# Tuning a minibinder against a nucleoside hydrolase

Our target, a nucleoside hydrolase or possibly one domain of it: MTDYPERWSQVEVTFIDGSIETYQLKVGSSFGRHLAKQAGEDNVLTLLCGPKVHSFPLASVRSWTLSEIEGKPE

Our starting design, an 89-residue minibinder: LNLIPTVDDDGILTVTVDLDGKGRVVFEAEFSLKTARRLARALRKAARAGDKNAIPRELRKATKKASLIERLQARQLAAQIIHVIEEAQ

Predicted structure:
């Protein structure tokens, strides 16, 4: 029996220098408000893309978006 | 609350979150070995408490003396675990 279906979201980060990076998190799309709250409190955008962590000073980030994607990323 | 943490020799903490017995979500995070072991103990304590809100509290306590990066990572881990628990409810 399956099987909780894993939910995946993509975070697209646009940096002040115009570069764009994309990350995948094992969470549903409503996680975005938790991510925003934590980033604001810490002044660091932290993305746990297990087992690796990515941390960006919030001042280096122009914007970011989180959206739910279908299925498990490759 | 069913959280099963394990730590390997490289400091990779693996947390299996059992969601109502119908499935599992597995989170992995790399820490120093000492921090990973403290986090595993904290997660077991939170699981015994039966309160998902104990997760961020216990992980914050376990990382009080850890590096900034490890503290931020632990907070993110707690948030992701709580999120999937709440989605399953």
């Amino acid at each position: 029996m399956t099987d909780y279906p894993e939910r995946w979201s993509q975070v697209e980060v646009t940096f002040i220098d115009g570069s764009i990076e994309t990350y995948q998190l094992k969470v549903g799309s409503s996680f975005g408000r938790h991510l925003a709250k934590q980033a604001g409190e810490d002044n660091v955008l932290t993305l746990l893309c297990g087992p690796k962590v990515h941390s960006f000073p919030l001042a280096s980030v122009r914007s970011w978006t989180l959206s739910e994607i279908e299925g498990k990323p490759e | 609350l069913n959280l099963i943490p394990t730590v390997d020799d490289d400091g990779i903490l693996t947390v299996t979150v059992d969601l109502d017995g119908k499935g599992r979500v597995v989170f992995e995070a790399e820490f120093s070995l000492k921090t990973a072991r403290r986090l595993a103990r904290a997660l077991r304590k939170a699981a015994r408490a039966g309160d998902k809100n104990a997760i961020p509290r216990e992980l914050r306590k376990a990382t009080k003396k850890a590096s900034l990066i490890e503290r931020l990572q632990a907070r993110q881990l707690a948030a992701q675990i709580i999120h999937v628990i709440e989605e399953a409810q």

The site combined a helical face of the target, including F31, H34 and Q38, with strand residues such as L48 and V53 and loop residues such as Y4 and P51. The binder met it mainly with its third helix and third strand.

All the structures and binding effects here were computed, and none was measured. At each step, a script mutated the best design so far, the incumbent, and we compared the two.

## Step 1: I69→R

I69→R left the predicted complex about as stable as before. On the binder's third helix, I69 had only grazed target V53 and S55. Arginine made a hydrogen bond to the V53 backbone, while binder H83 stopped packing on target G28. The new bond brought no net benefit, so we kept the starting design.

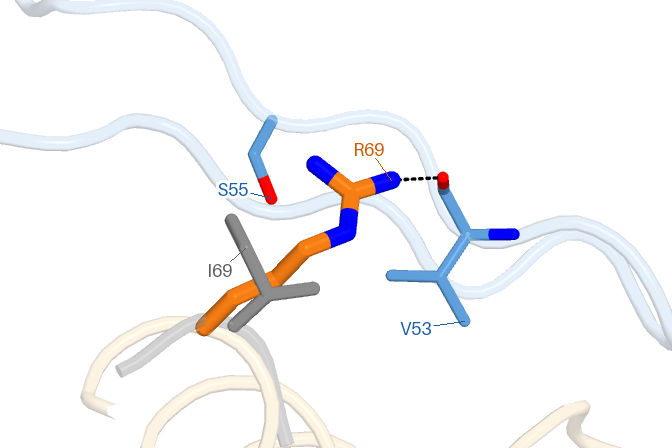
I69→R near target V53 and S55, with the old side chain in gray, the new one in orange and target residues in blue. Here and below, any dashes link polar atoms that lie close in one sampled model; some don't hold up in repeat predictions, and the text doesn't count them.

## Step 2: I69→L + Q73→A

I69→L + Q73→A was predicted to be favorable for binding. Leucine at 69 brushed target V53 and S55 much as isoleucine had. One helical turn along, Q73 had rested against target L48 and V53, whereas alanine touched only V53. Binder E87 also gained packing on target Y4.

A small nonpolar group may have suited that greasy patch better than a polar amide, but we cannot divide the credit between the mutations. The pair became the incumbent.

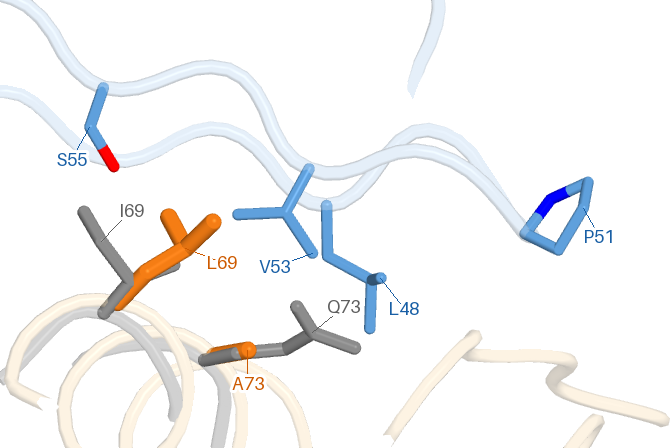
I69→L + Q73→A with target L48, P51, V53 and S55.

## Step 3: A88→T

Put simply, A88→T was expected to make the binder stick just as before. Near the end of the third helix, both alanine and threonine lay against target Y4, although neighboring binder E87 lost its packing there. The extra bulk and hydroxyl apparently added little, and alanine stayed.

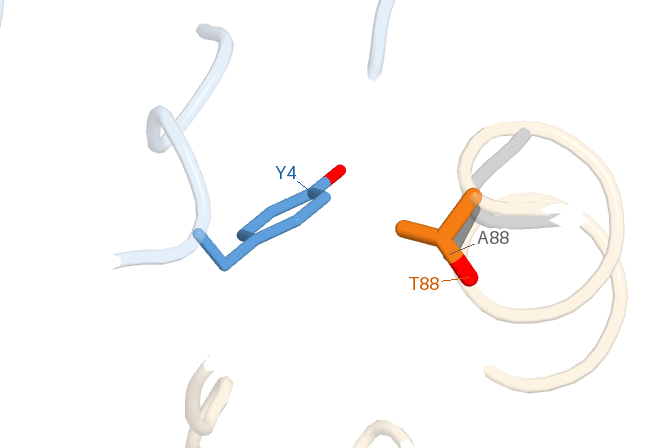
A88→T beside target Y4.

## Step 4: L19→F

Checked in silico, L19→F looked like a wash. The leucine, in a binder loop, had packed against target Y4. You might expect two aromatic rings to pair well, but phenylalanine only skimmed the tyrosine, and binder E87 again lost its packing on it. We retained leucine.

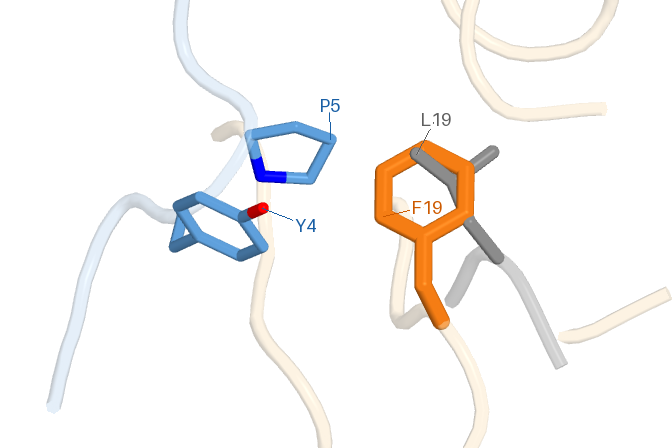
L19→F with target Y4 and P5.

## Step 5: A73→M

Predicted engagement of the target waned with A73→M. Methionine touched target V53, as alanine had, but contacts elsewhere gave way. Binder E30 lost its salt bridge to target K52, and binder Q76 and E87 stopped packing on target T46 and Y4, respectively. The longer side chain probably nudged the helix out of its seat, so alanine remained.

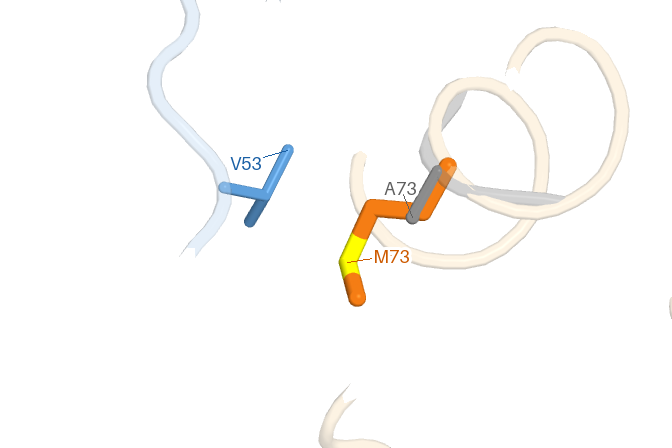
A73→M beside target V53.

## Step 6: I12→Q + A29→L

Modelled binding after I12→Q + A29→L was weaker. Position 12, on the binder's second strand, grazed target P51 with either residue. On the third strand, leucine at 29 kept alanine's contact with target L48 and also reached K52.

However, binder E28 came away from target P51, and binder Q80 lost both its packing and its backbone hydrogen bond at target L48. Crowding by leucine was a plausible cause, though neither mutation was tested alone. We kept neither.

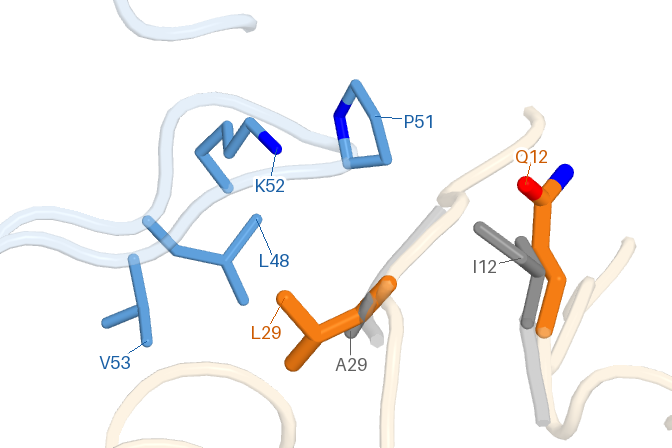
I12→Q + A29→L with target L48, P51, K52 and V53.

## Step 7: V26→I

V26→I left the computed stability of the complex essentially unchanged. This third-strand residue used its backbone to hydrogen-bond with target K26, so an extra side-chain carbon presumably mattered little. The bond survived, binder H83 lost its packing on target G28, and the incumbent stood.

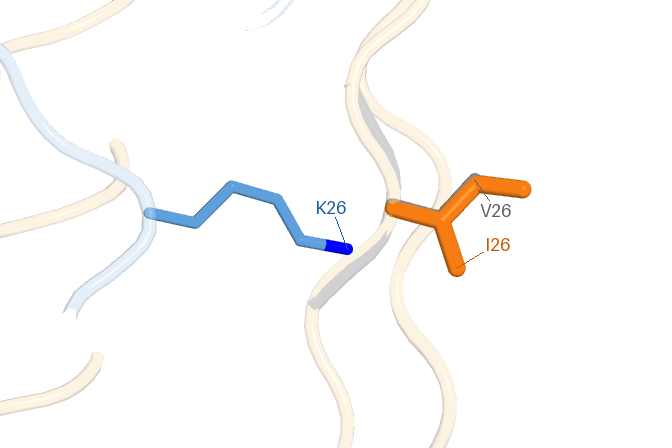
Binder V26→I beside target K26.

## Step 8: A29→S

A29→S was neutral for predicted binding. Serine sat against target L48 just as alanine had, with no contacts changing elsewhere. This strand position seemed to tolerate a little polarity in a small side chain, but with nothing gained we kept alanine.

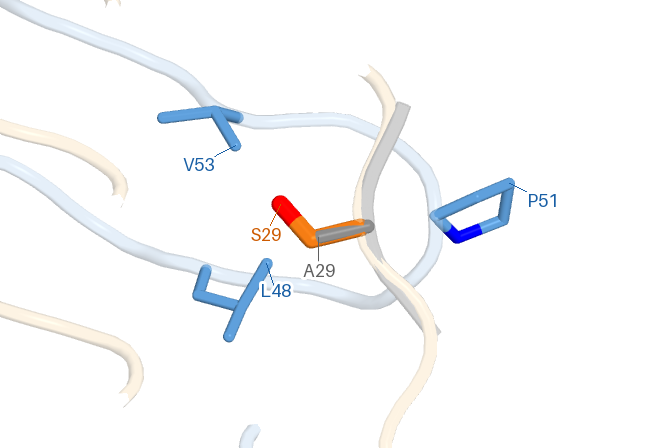
A29→S with target L48, P51 and V53.

## Step 9: G23→S

With G23→S, the binder was expected to hold on about as tightly as before. The loop glycine had made no lasting contact, while serine packed against target Y4 and hydrogen-bonded to its backbone. Those additions did not explain the flat result. The incumbent kept glycine.

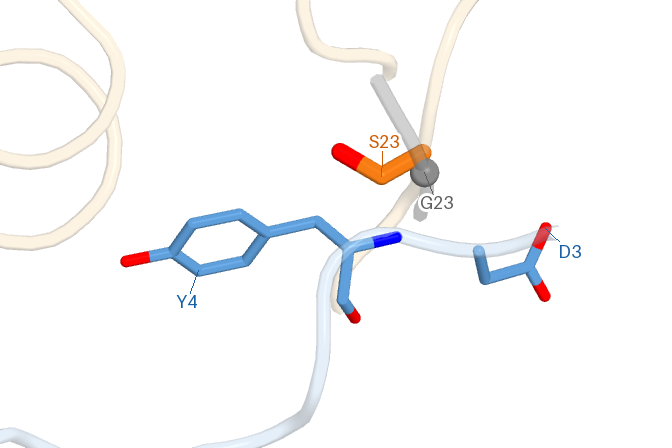
G23→S with target D3 and Y4.

## Step 10: E87→V

In silico, E87→V looked like neither an upgrade nor a downgrade. Late in the third helix, glutamate had packed on target Y4 and R7, with a hydrogen bond to the first and a salt bridge to the second. Valine kept only the Y4 packing, and binder E30's bridge to target K52 disappeared too.

Perhaps these polar contacts barely repaid the cost of shedding water. Glutamate stayed nonetheless.

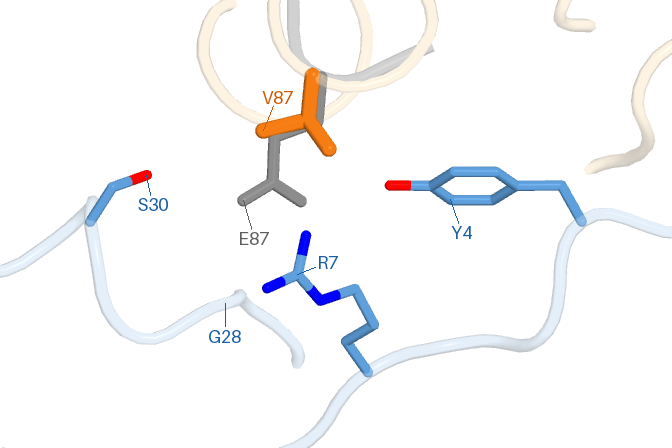
E87→V with target Y4, R7, G28 and S30.

## Step 11: A73→L

Modelled engagement of the target fell sharply with A73→L. Leucine reached target L48 as well as V53, but binder A29 lost its own contact with L48. Binder Q80's hydrogen bond to the L48 backbone also went, as did binder E30's salt bridge to target K52.

Together with methionine, this suggested that room at 73 was limited, and that a branched side chain was especially awkward. We held on to alanine.

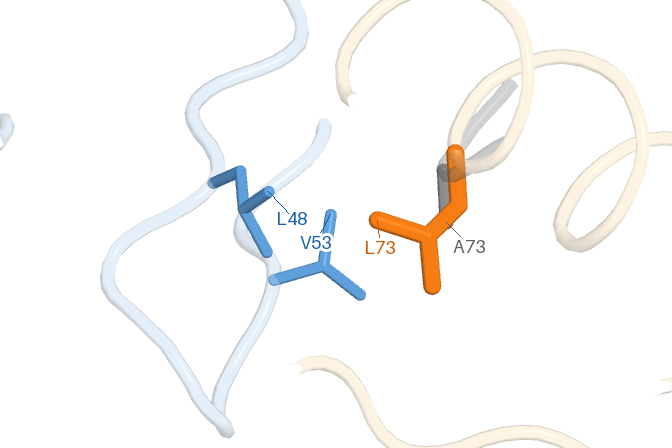
A73→L with target L48 and V53.

## Step 12: H83→N

Binding after H83→N was predicted to be stronger. On the third helix, histidine had lain across target V27, G28, S30 and F31 and hydrogen-bonded to the G28 backbone. Asparagine kept that bond and the F31 packing, and added a hydrogen bond to S30.

Nearby, binder E86 gained a hydrogen bond to target H34, while binder E87 traded its packing on target Y4 for packing and a hydrogen bond at G28. The compact amide may have let the two helices settle together better. This became the incumbent.

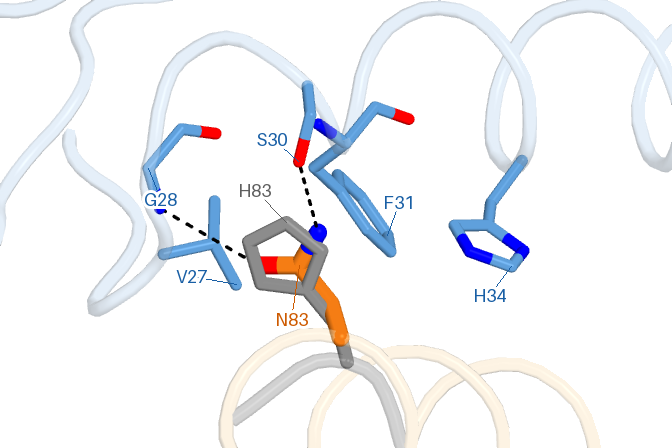
H83→N with target V27, G28, S30, F31 and H34.

## Step 13: F27→K

F27→K stabilized the predicted complex. Phenylalanine, on the binder's third strand, had scarcely reached target K26, whereas lysine hydrogen-bonded to that residue's backbone. Notice that the partner was the backbone, which may explain why two like charges were tolerated.

The interface also shifted. Binder A79 and N83 gained packing on target H34, and binder A88 on target Y4. Binder V25 left target K26, and binder N83 and E87 lost their bonds to target G28. We carried lysine forward.

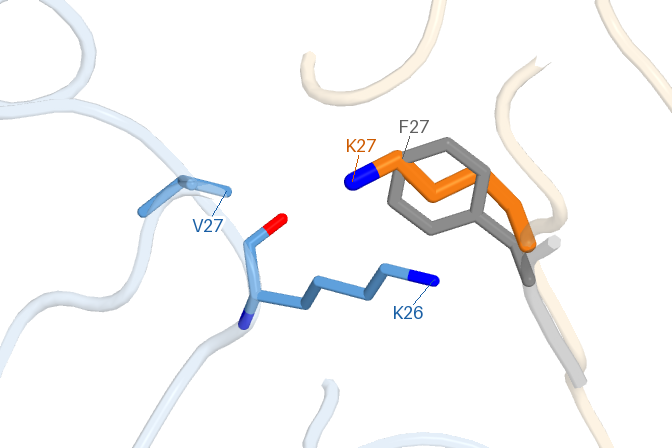
Binder F27→K with target K26 and V27.

## Step 14: L72→Y

L72→Y was strongly unfavorable for predicted binding. Leucine, on the third helix, had nestled against target D42 and T46. With tyrosine, the binder could not be placed reliably, leaving no new contacts to interpret. The rigid ring may have been too large for the space. Leucine stayed.

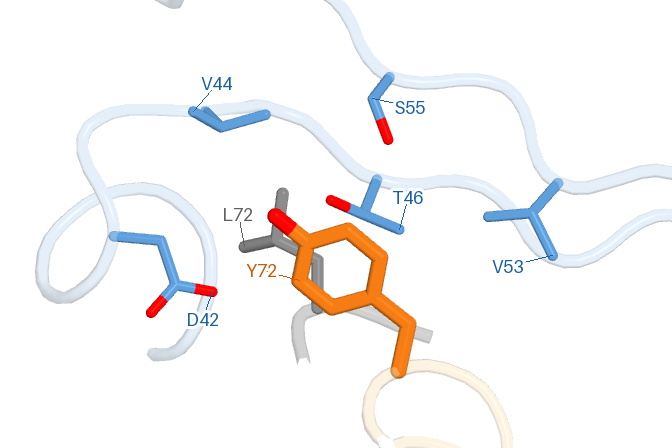
L72→Y with target D42, V44, T46, V53 and S55.

## Step 15: E30→W

Put simply, E30→W was expected to make the binder stick far less tightly. This third-strand glutamate had packed on target P51, shared a backbone-to-backbone hydrogen bond with it, and formed a salt bridge with target K52. The tryptophan variant gave no trustworthy binding arrangement.

Since that bridge had vanished harmlessly in step 10, I suspect bulk mattered beyond the lost charge. We retained glutamate.

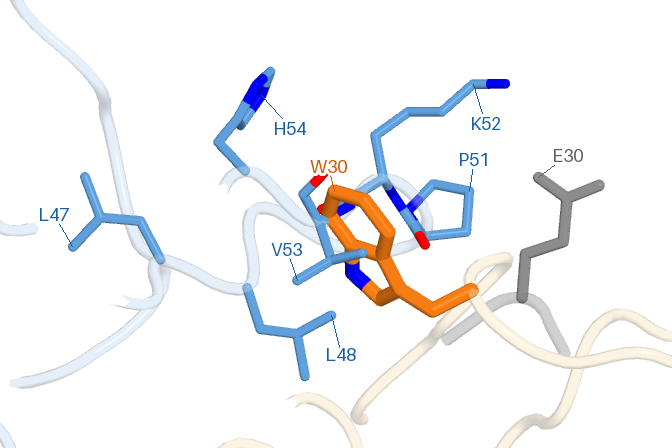
E30→W, laid onto the earlier design's pose, with target L48, P51, K52 and V53.

## Step 16: E86→A

Checked in silico, E86→A looked like a major downgrade. From the third helix, glutamate had made a salt bridge to target R33 and a hydrogen bond to H34. Alanine made no persistent contact.

Farther away, binder V25, K27 and E28 lost contacts with target Y4, K26 and P51, respectively. The glutamate had probably helped position the whole binder, and we kept it.

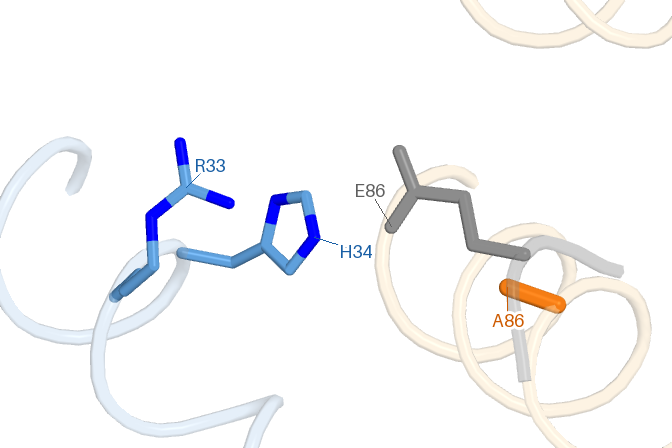
E86→A with target R33 and H34.

## Step 17: N83→H + V84→I

Predicted engagement of the target waned with N83→H + V84→I. Histidine recovered its earlier contacts but gave up asparagine's hydrogen bond to target S30 and packing on H34. Next along the helix, isoleucine just brushed target K26, where valine had made no stable contact.

Binder A79 and E86 lost their H34 contacts, and binder E87 traded a hydrogen bond to target S30 for packing on R7. This agreed with step 12, though isoleucine may have contributed. The incumbent stood.

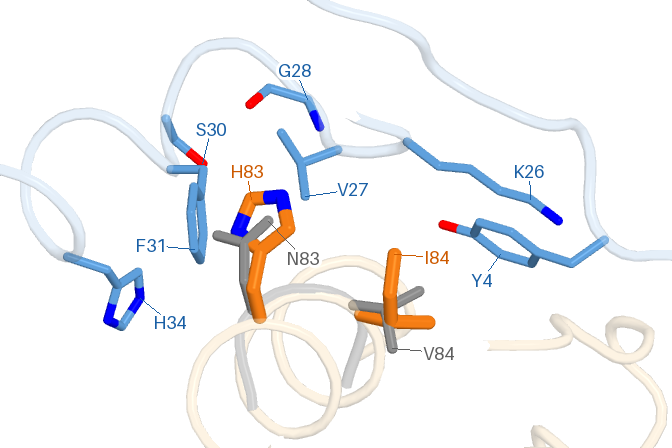
N83→H + V84→I with target K26, G28, S30, F31 and H34.

## The final design

The best design carried F27→K + I69→L + Q73→A + H83→N. It was predicted to bind far better than the start, with a confidently modelled interface.

Its sequence: LNLIPTVDDDGILTVTVDLDGKGRVVKEAEFSLKTARRLARALRKAARAGDKNAIPRELRKATKKASLLERLAARQLAAQIINVIEEAQ

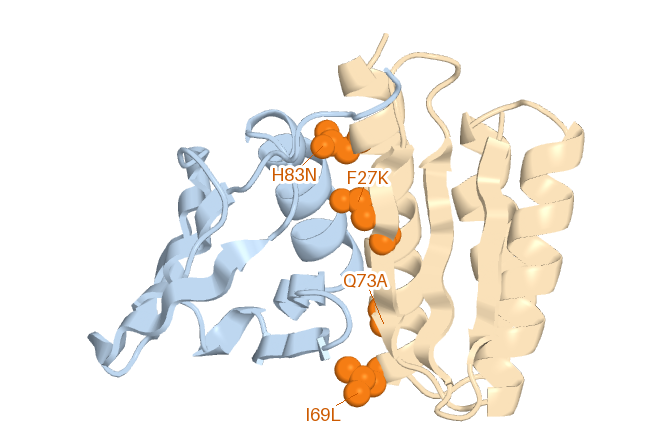
The final complex, with the target in pale blue, the binder in pale orange and the side chains that differ from the start as orange spheres.

## What this target wanted

The predictions favored a closely fitted third helix, with leucine at 72 against target D42 and T46 and a small residue at 73 against target V53. Binder Q76, L77, A79 and Q80 covered target F31 and L48, and binder R75 paired with target E41 and D42, although these five were never varied.

Farther along that helix, the predictions favored a compact amide at 83 for target S30 and glutamate at 86 for target R33 and H34. On the third strand, they favored lysine at 27 for the target's K26 backbone, probably a small residue at 29, and glutamate at 30 beside target P51 and K52.

The mutations to avoid were those that added bulk at binder positions 30, 72 and 73, or stripped the acid from 86. Adjustments around target Y4 made little difference, and a new contact alone was a poor guide to predicted binding.